Minibinder design against a PRC-barrel domain protein

The binder covers several strands, their adjoining loops and the C-terminal tail of a PRC-barrel domain-containing protein from Nitrososphaerota, a surface that mixes exposed hydrophobic side chains with charged ones. All structures and binding effects here are a prediction model's estimates, not measurements.

Target sequence: MDWKEISNSKKVVRASDQRLCGNVFAEYNENIIVIQGVEIKSREYMIPKSKVDHYDGKEVYLSIPYDKLSEFDF

Starting binder, an 88-residue helical design: SMSRADIELLQRVMHRLKRQAERADDARDNEAFRSIKRKAEAEMREFGRLLRSGEIIEEAYVIAMIALGHLITLIDRAIAENDARAAQ

Folding the sequences together gives this model.
Amino acid sequence: MDWKEISNSKKVVRASDQRLCGNVFAEYNENIIVIQGVEIKSREYMIPKSKVDHYDGKEVYLSIPYDKLSEFDF
Amino acid sequence: SMSRADIELLQRVMHRLKRQAERADDARDNEAFRSIKRKAEAEMREFGRLLRSGEIIEEAYVIAMIALGHLITLIDRAIAENDARAAQ
Repeated sequence: MDWKEISNSKKVVRASDQRLCGNVFAEYNENIIVIQGVEIKSREYMIPKSKVDHYDGKEVYLSIPYDKLSEFDF
Repeated sequence: SMSRADIELLQRVMHRLKRQAERADDARDNEAFRSIKRKAEAEMREFGRLLRSGEIIEEAYVIAMIALGHLITLIDRAIAENDARAAQ
């Protein structure tokens, strides 16, 4: 999985239930930074790469459901 | 990899600043935004000091710079939007 390309292109991230989580803002070592929104009230998540199920060449799909994103708040 | 202590330190800093920024946003208070931006910049310098003293690892520093840099970007945008709104 090409994390440099994914983060540089700000690829869309979806939860296991297909709900929109935001975009890959950055990656470093074993984590990605996912940001949802562009305003002060945006949500920021630090998600372990181990929680990524797959990348289909366009979007990143997590192995966790949307309702668990709050556990990764940043 | 980051220790639990490193993660918790970063989370505490970001939660505090983000809550202040959300209040400034609700009030459309550019002076508060500028104060929070100065605090974010001070935190960036503090994380740099912690890295140089060996108190945090590079991963914690890099992630802190990403998070604090993003917050500053959001603040600058909010200030500009408030200024544009006031000019109408």

Each variant is built on and compared with the reference, the best design so far.

1. K18V + D26Q alters the binder's first helix. Lys18 hydrogen-bonds to the backbone of target Ile40 and Ser42 and forms a salt bridge with Glu44, while Asp26 pairs with target Lys41. When both substitutions enter the reference, predicted binding is greatly weakened. No reliable bound arrangement emerges. Lost charge pairing is a plausible cause, though the two effects cannot be separated.

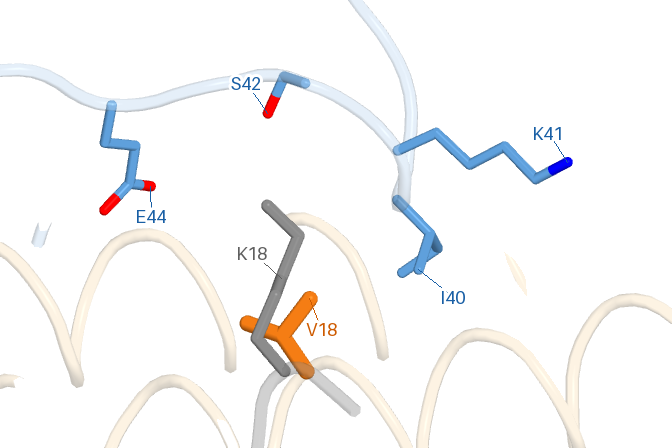
K18V beside target Ile40, Lys41, Ser42 and Glu44, with the old side chain gray, the new one orange and target residues blue. Throughout, dashed lines are the polar contacts of just the one model drawn; the text counts only contacts that most of the models share.

2. D25W + L74S replaces binder Asp25, which touches target Ile40 and pairs with Lys41, and third-helix Leu74, which rests against target Glu39 and Ile40. Grafting the pair onto the reference leaves its modelled grip about the same. Trp25 lies against Ile40 and Lys41, while Ser74 reaches only Glu39. Either the lost contacts matter little or the tryptophan offsets them.

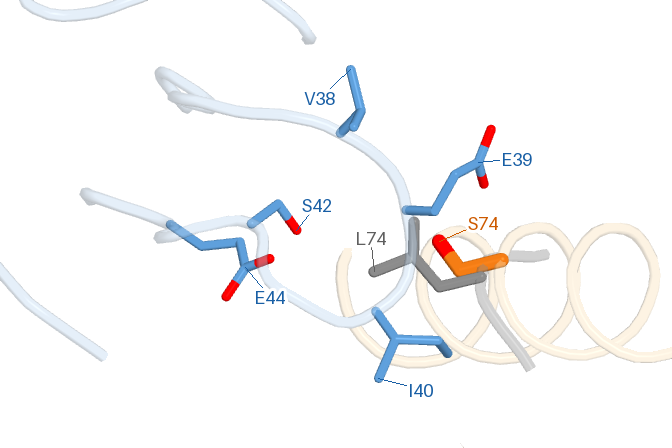
L74S near target Val38, Glu39 and Ile40.

3. F33V + E59N changes second-helix Phe33, which contacts target Ile40, and third-helix Glu59, which lies against target Tyr28 and Asn29 and hydrogen-bonds to Asn31. The change is predicted to hurt binding. Val33 makes no lasting contact, and Asn59 keeps Tyr28 but bonds to target Glu30 instead. Both shorter side chains may fall short of their original partners.

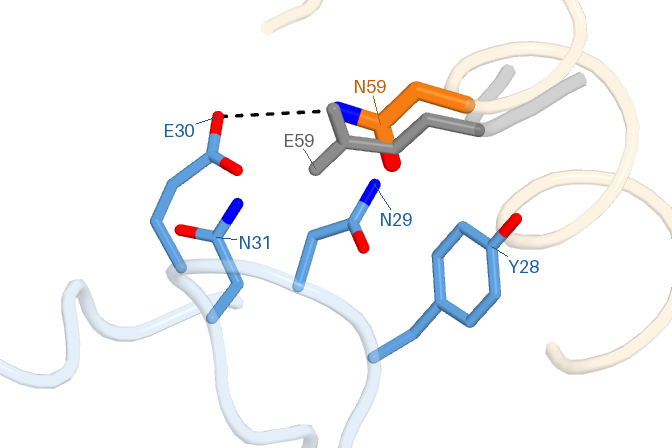
E59N with target Tyr28, Asn29, Glu30 and Asn31.

4. A78L enlarges a third-helix alanine that sits against target Ile40. Taken alone, this variant is expected to bind far less tightly than the reference. Leu78 only grazes target Glu39 and Ile40, binder Phe33 loses Ile40, and binder Asp25 and Asp26 lose Lys41. The extra bulk probably disturbs how this target loop seats.

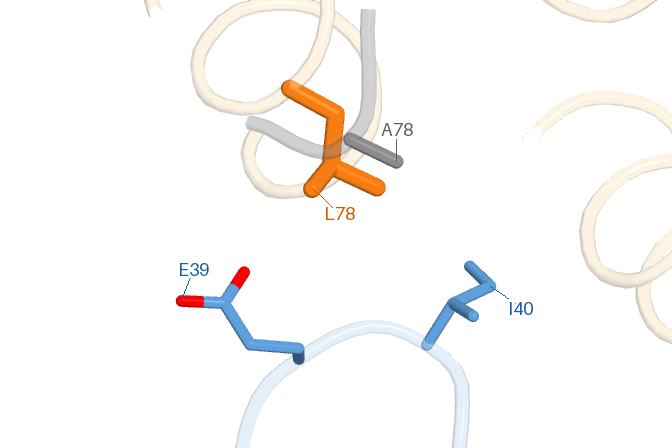
A78L next to target Glu39 and Ile40.

5. K18D reverses the charge of the binder lysine that holds the target's loop backbone and Glu44. When it is introduced, computed binding is sharply weakened. Asp18 loses the hydrogen bonds and puts a negative charge near Glu44, so attraction likely turns into repulsion.

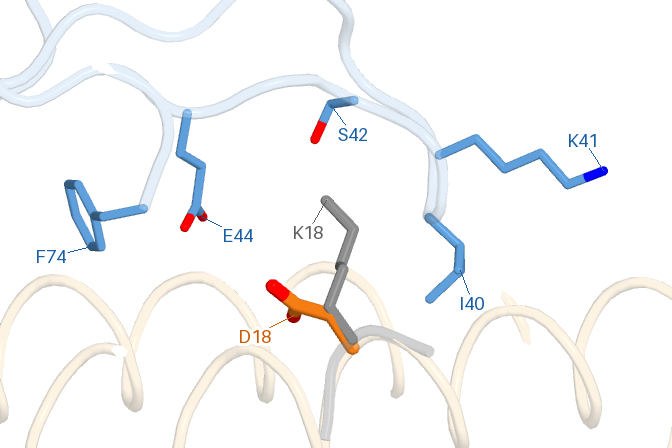
K18D facing target Ile40, Ser42 and Glu44.

6. F33D swaps the binder ring that meets target Ile40 for a small acid. Grafting it onto the reference loosens the predicted grip. Asp33 has no stable partner on the target, and binder Ala78 also loses Ile40. As with valine, the inference is that this position needs a large hydrophobic group to reach the loop.

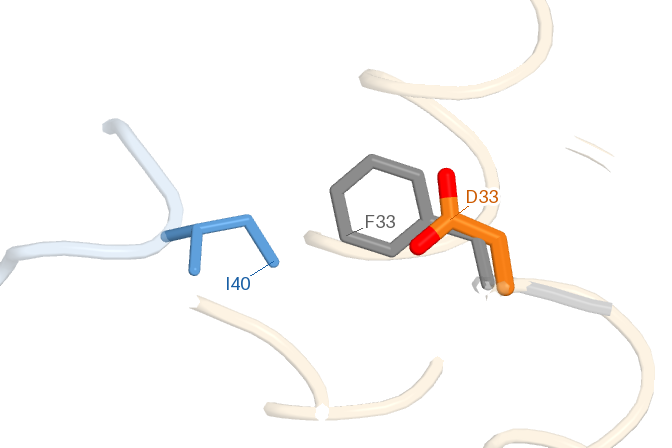
F33D and target Ile40.

7. E59I replaces the binder glutamate that touches target Tyr28 and Asn29 and bonds to Asn31. The change hurts modelled binding severely. Ile59 keeps the first two neighbours but cannot hydrogen-bond to Asn31, and elsewhere binder Leu10 loses target Phe74. Since asparagine also missed Asn31, a polar group with enough reach seems important.

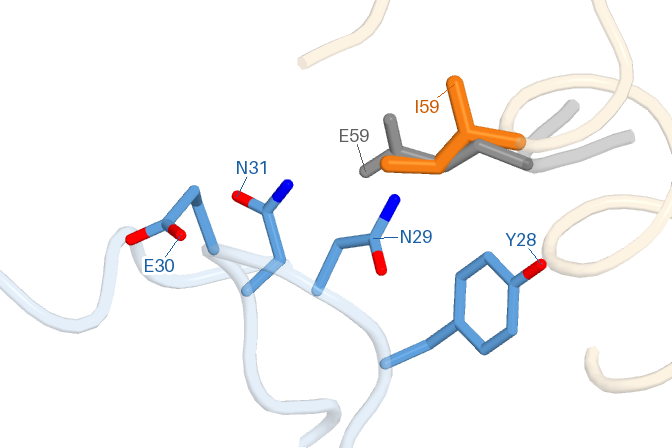
E59I with target Tyr28, Asn29 and Asn31.

8. K18Y + A67M removes binder Lys18, with its bonds to the target loop and Glu44, and lengthens third-helix Ala67, which touches target Phe74. This variant may well bind as tightly as the reference, by prediction. Tyr18 and Met67 both lie against Glu44, and Met67 retains Phe74. Their added packing may make up for the lysine's polar bonds, but neither is tested alone.

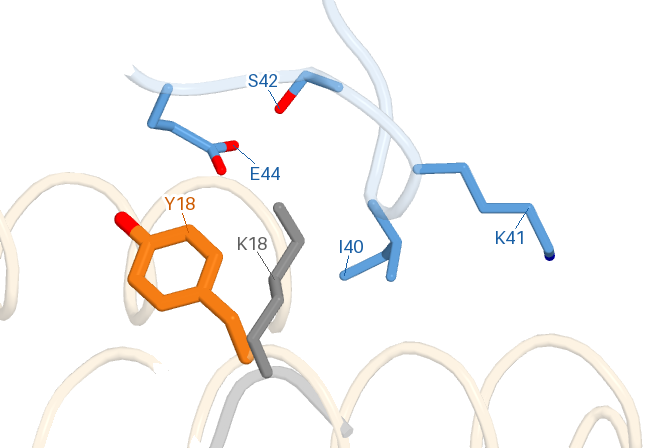
K18Y beside target Ile40, Ser42 and Glu44.

9. K18I + L74I puts isoleucine in place of the same binder lysine and of Leu74, which contacts target Glu39 and Ile40. With both introduced, predicted binding is much weaker. Ile74 keeps those neighbours, although binder Arg77 loses its bond to the backbone of target Val38. Ile18 has no consistent contact, making it the likelier cause: unlike lysine or tyrosine, it seems too short to engage Glu44.

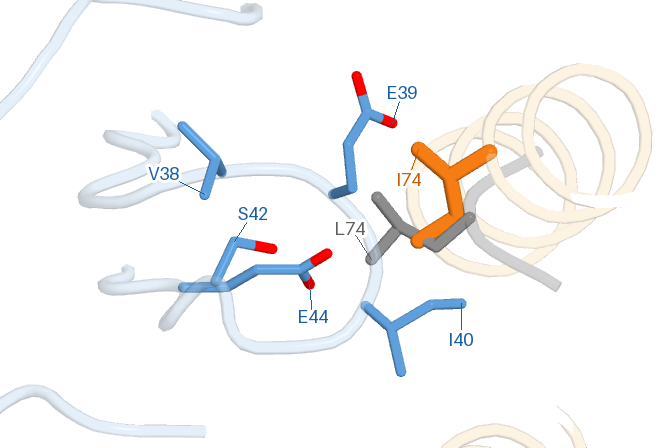
L74I near target Val38, Glu39 and Ile40.

10. E58Q neutralizes a third-helix residue that only brushes target Tyr28. Grafting it onto the reference leaves the computed grip essentially unchanged. Gln58 is just as peripheral, suggesting that charge here matters little.

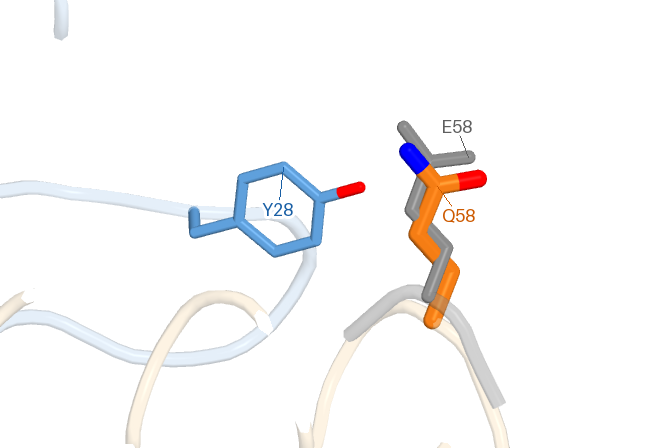
E58Q beside target Tyr28.

11. I7Y + Q11R alters the binder's first helix, where Ile7 touches target Met46 and Gln11 hydrogen-bonds to the backbone of target Asp73. The change is predicted to help binding, and this variant becomes the reference. Tyr7 keeps Met46 and bonds to the Asp73 backbone, while Arg11 forms a salt bridge with Asp73 and lies against target Phe74. Together they appear to hold the acidic, aromatic tail more fully, though their separate shares are unknown.

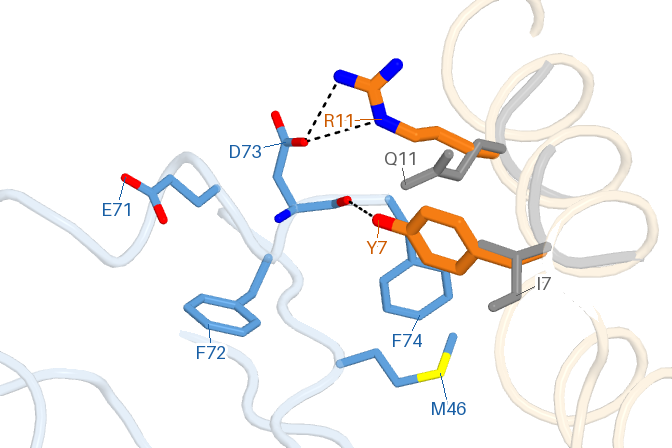
I7Y + Q11R with target Met46, Asp73 and Phe74.

12. D26N + V62A changes binder Asp26, paired with target Lys41, and third-helix Val62, which rests on target Tyr28. The variant is expected to bind less tightly than the new reference. Asn26 keeps only a hydrogen bond to Lys41. Ala62 still touches Tyr28, but binder Glu58 loses the bond it makes to that residue in the reference. Weaker charge pairing, thinner packing or both could be responsible.

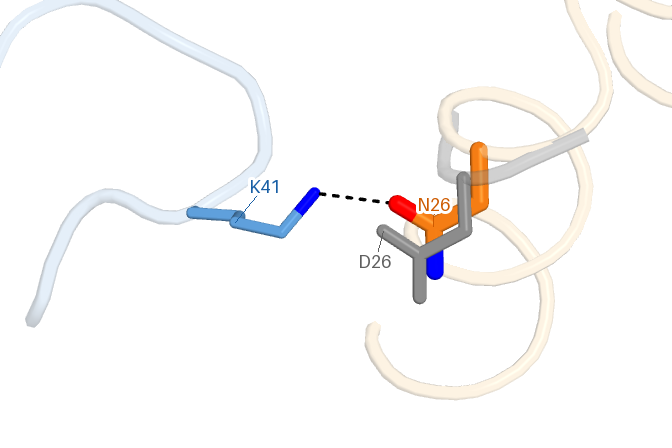
D26N and target Lys41.

13. H70R replaces a third-helix histidine lying against target Phe25 and Ile35. When it is introduced, predicted binding improves, and the variant becomes the reference, retaining I7Y + Q11R. Arg70 keeps both contacts and adds a hydrogen bond to target Ser42 and a salt bridge with Glu44. Its long stem probably covers the hydrophobic patch while its charged tip reaches the polar edge. Binder Arg77 also pairs with target Glu39, although binder Leu74 and Ala78 lose Ile40.

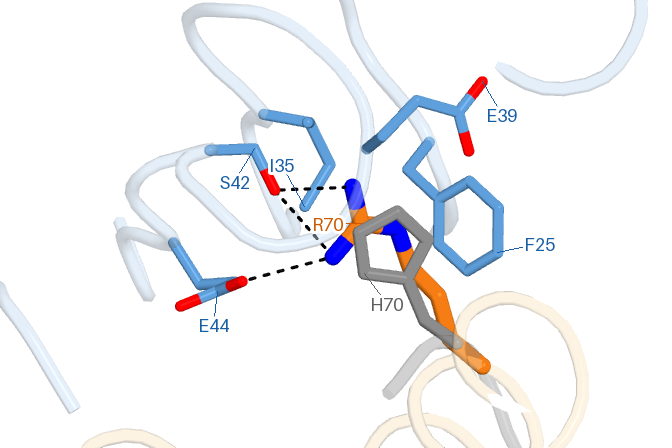
H70R with target Phe25, Ile35, Ser42 and Glu44.

14. L10Y + I75L changes first-helix Leu10, which contacts target Phe74, and third-helix Ile75, which scarcely reaches target Ile40. Grafting the pair onto the reference greatly loosens its modelled grip. Both positions keep similar contacts, but binder Arg11 loses target Asp73 and Phe74, and binder Met14 loses Phe74 too. The larger tyrosine may displace the tail, though an effect of Leu75 cannot be excluded.

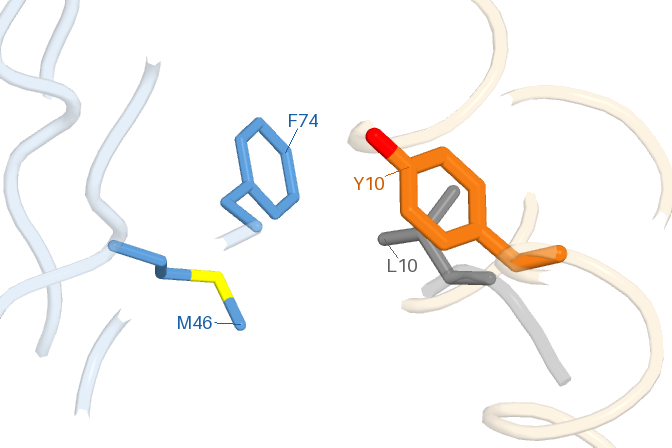
L10Y near target Met46 and Phe74.

15. H15M + E59Q replaces first-helix His15, which bonds to target Asp73 and touches Phe74, and binder Glu59, now bonded to both target Asn29 and Asn31. The change is neutral for computed binding. Met15 barely reaches the tail, while Gln59 still contacts target Tyr28 and Asn29 and keeps the Asn31 bond. That bond, absent with asparagine and isoleucine, seems to matter more than the negative charge.

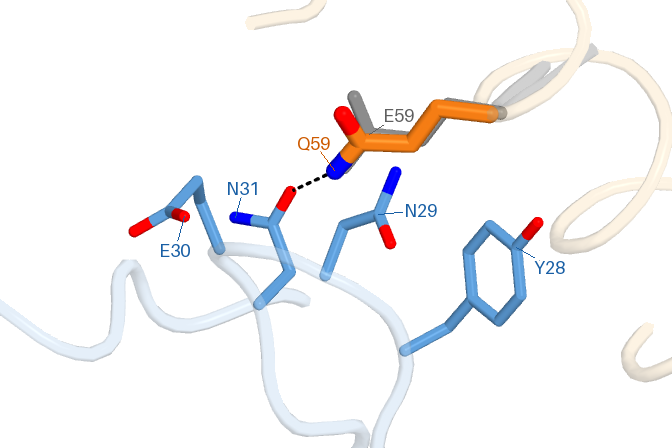
E59Q with target Tyr28, Asn29 and Asn31.

16. A21L enlarges a first-helix alanine that touches target Ile40. Taken alone, this variant is predicted to bind about as tightly as the reference. Leu21 keeps the contact, while binder Lys18 loses its packing against Ile40, binder Asp25 its salt bridge with target Lys41, and binder His15 its contact with target Phe74. The bulk appears tolerated without net benefit.

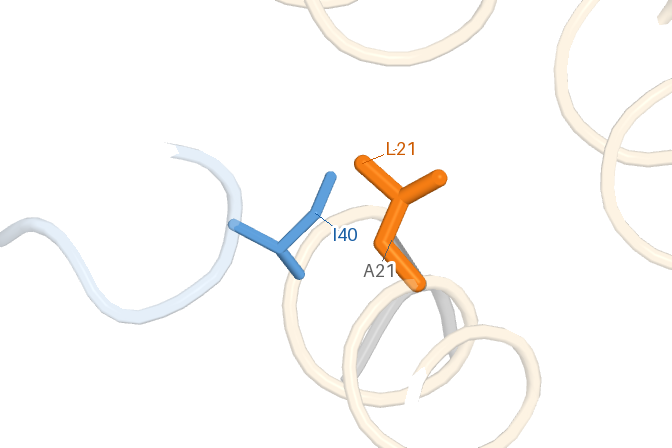
A21L against target Ile40.

The best design overall is variant 13, carrying I7Y + Q11R + H70R. It is predicted to bind better than the starting design, with a confidently modelled interface.

Final binder: SMSRADYELLRRVMHRLKRQAERADDARDNEAFRSIKRKAEAEMREFGRLLRSGEIIEEAYVIAMIALGRLITLIDRAIAENDARAAQ

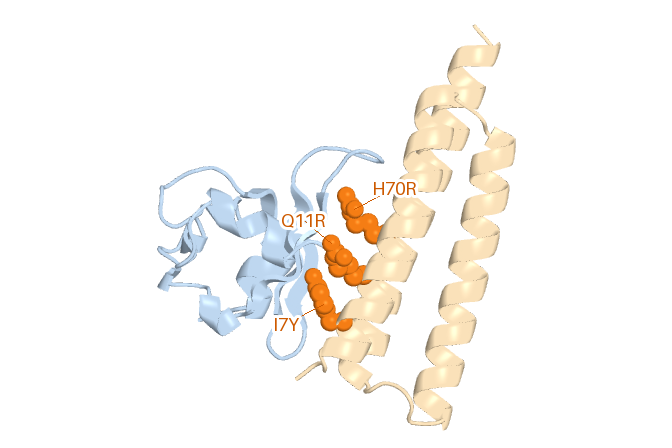
The final complex, with the target pale blue, the binder pale orange and side chains that differ from the start as orange spheres.

The predictions favor a binder that covers this target's hydrophobic patches and reaches the polar groups beside them. At the target's Met46, Asp73 and Phe74, they favor binder Tyr7 and Arg11 together, with leucine kept at position 10. Around target Ser42 and Glu44, they favor long, basic side chains: binder Arg70, which also covers target Phe25 and Ile35, and binder Lys18. Tyrosine at 18 is tolerated in company with Met67.

Near target Ile40, the models prefer a large hydrophobic residue at binder position 33 and a small one at 78. Target Asn31 suits a long hydrogen-bonding partner at binder position 59, either glutamate or glutamine. Binder Asp26 and Val62, facing target Lys41 and Tyr28, are best kept, though their individual value is unresolved. Binder positions 15, 21, 25, 58 and 74 appear more forgiving.

The substitutions to avoid, on these predictions, are an acid at binder position 18 or 33, isoleucine at 59 and leucine at 78. Valine or isoleucine at 18, valine at 33, asparagine at 59 and tyrosine at 10 are also suspect, though each appears only alongside another substitution.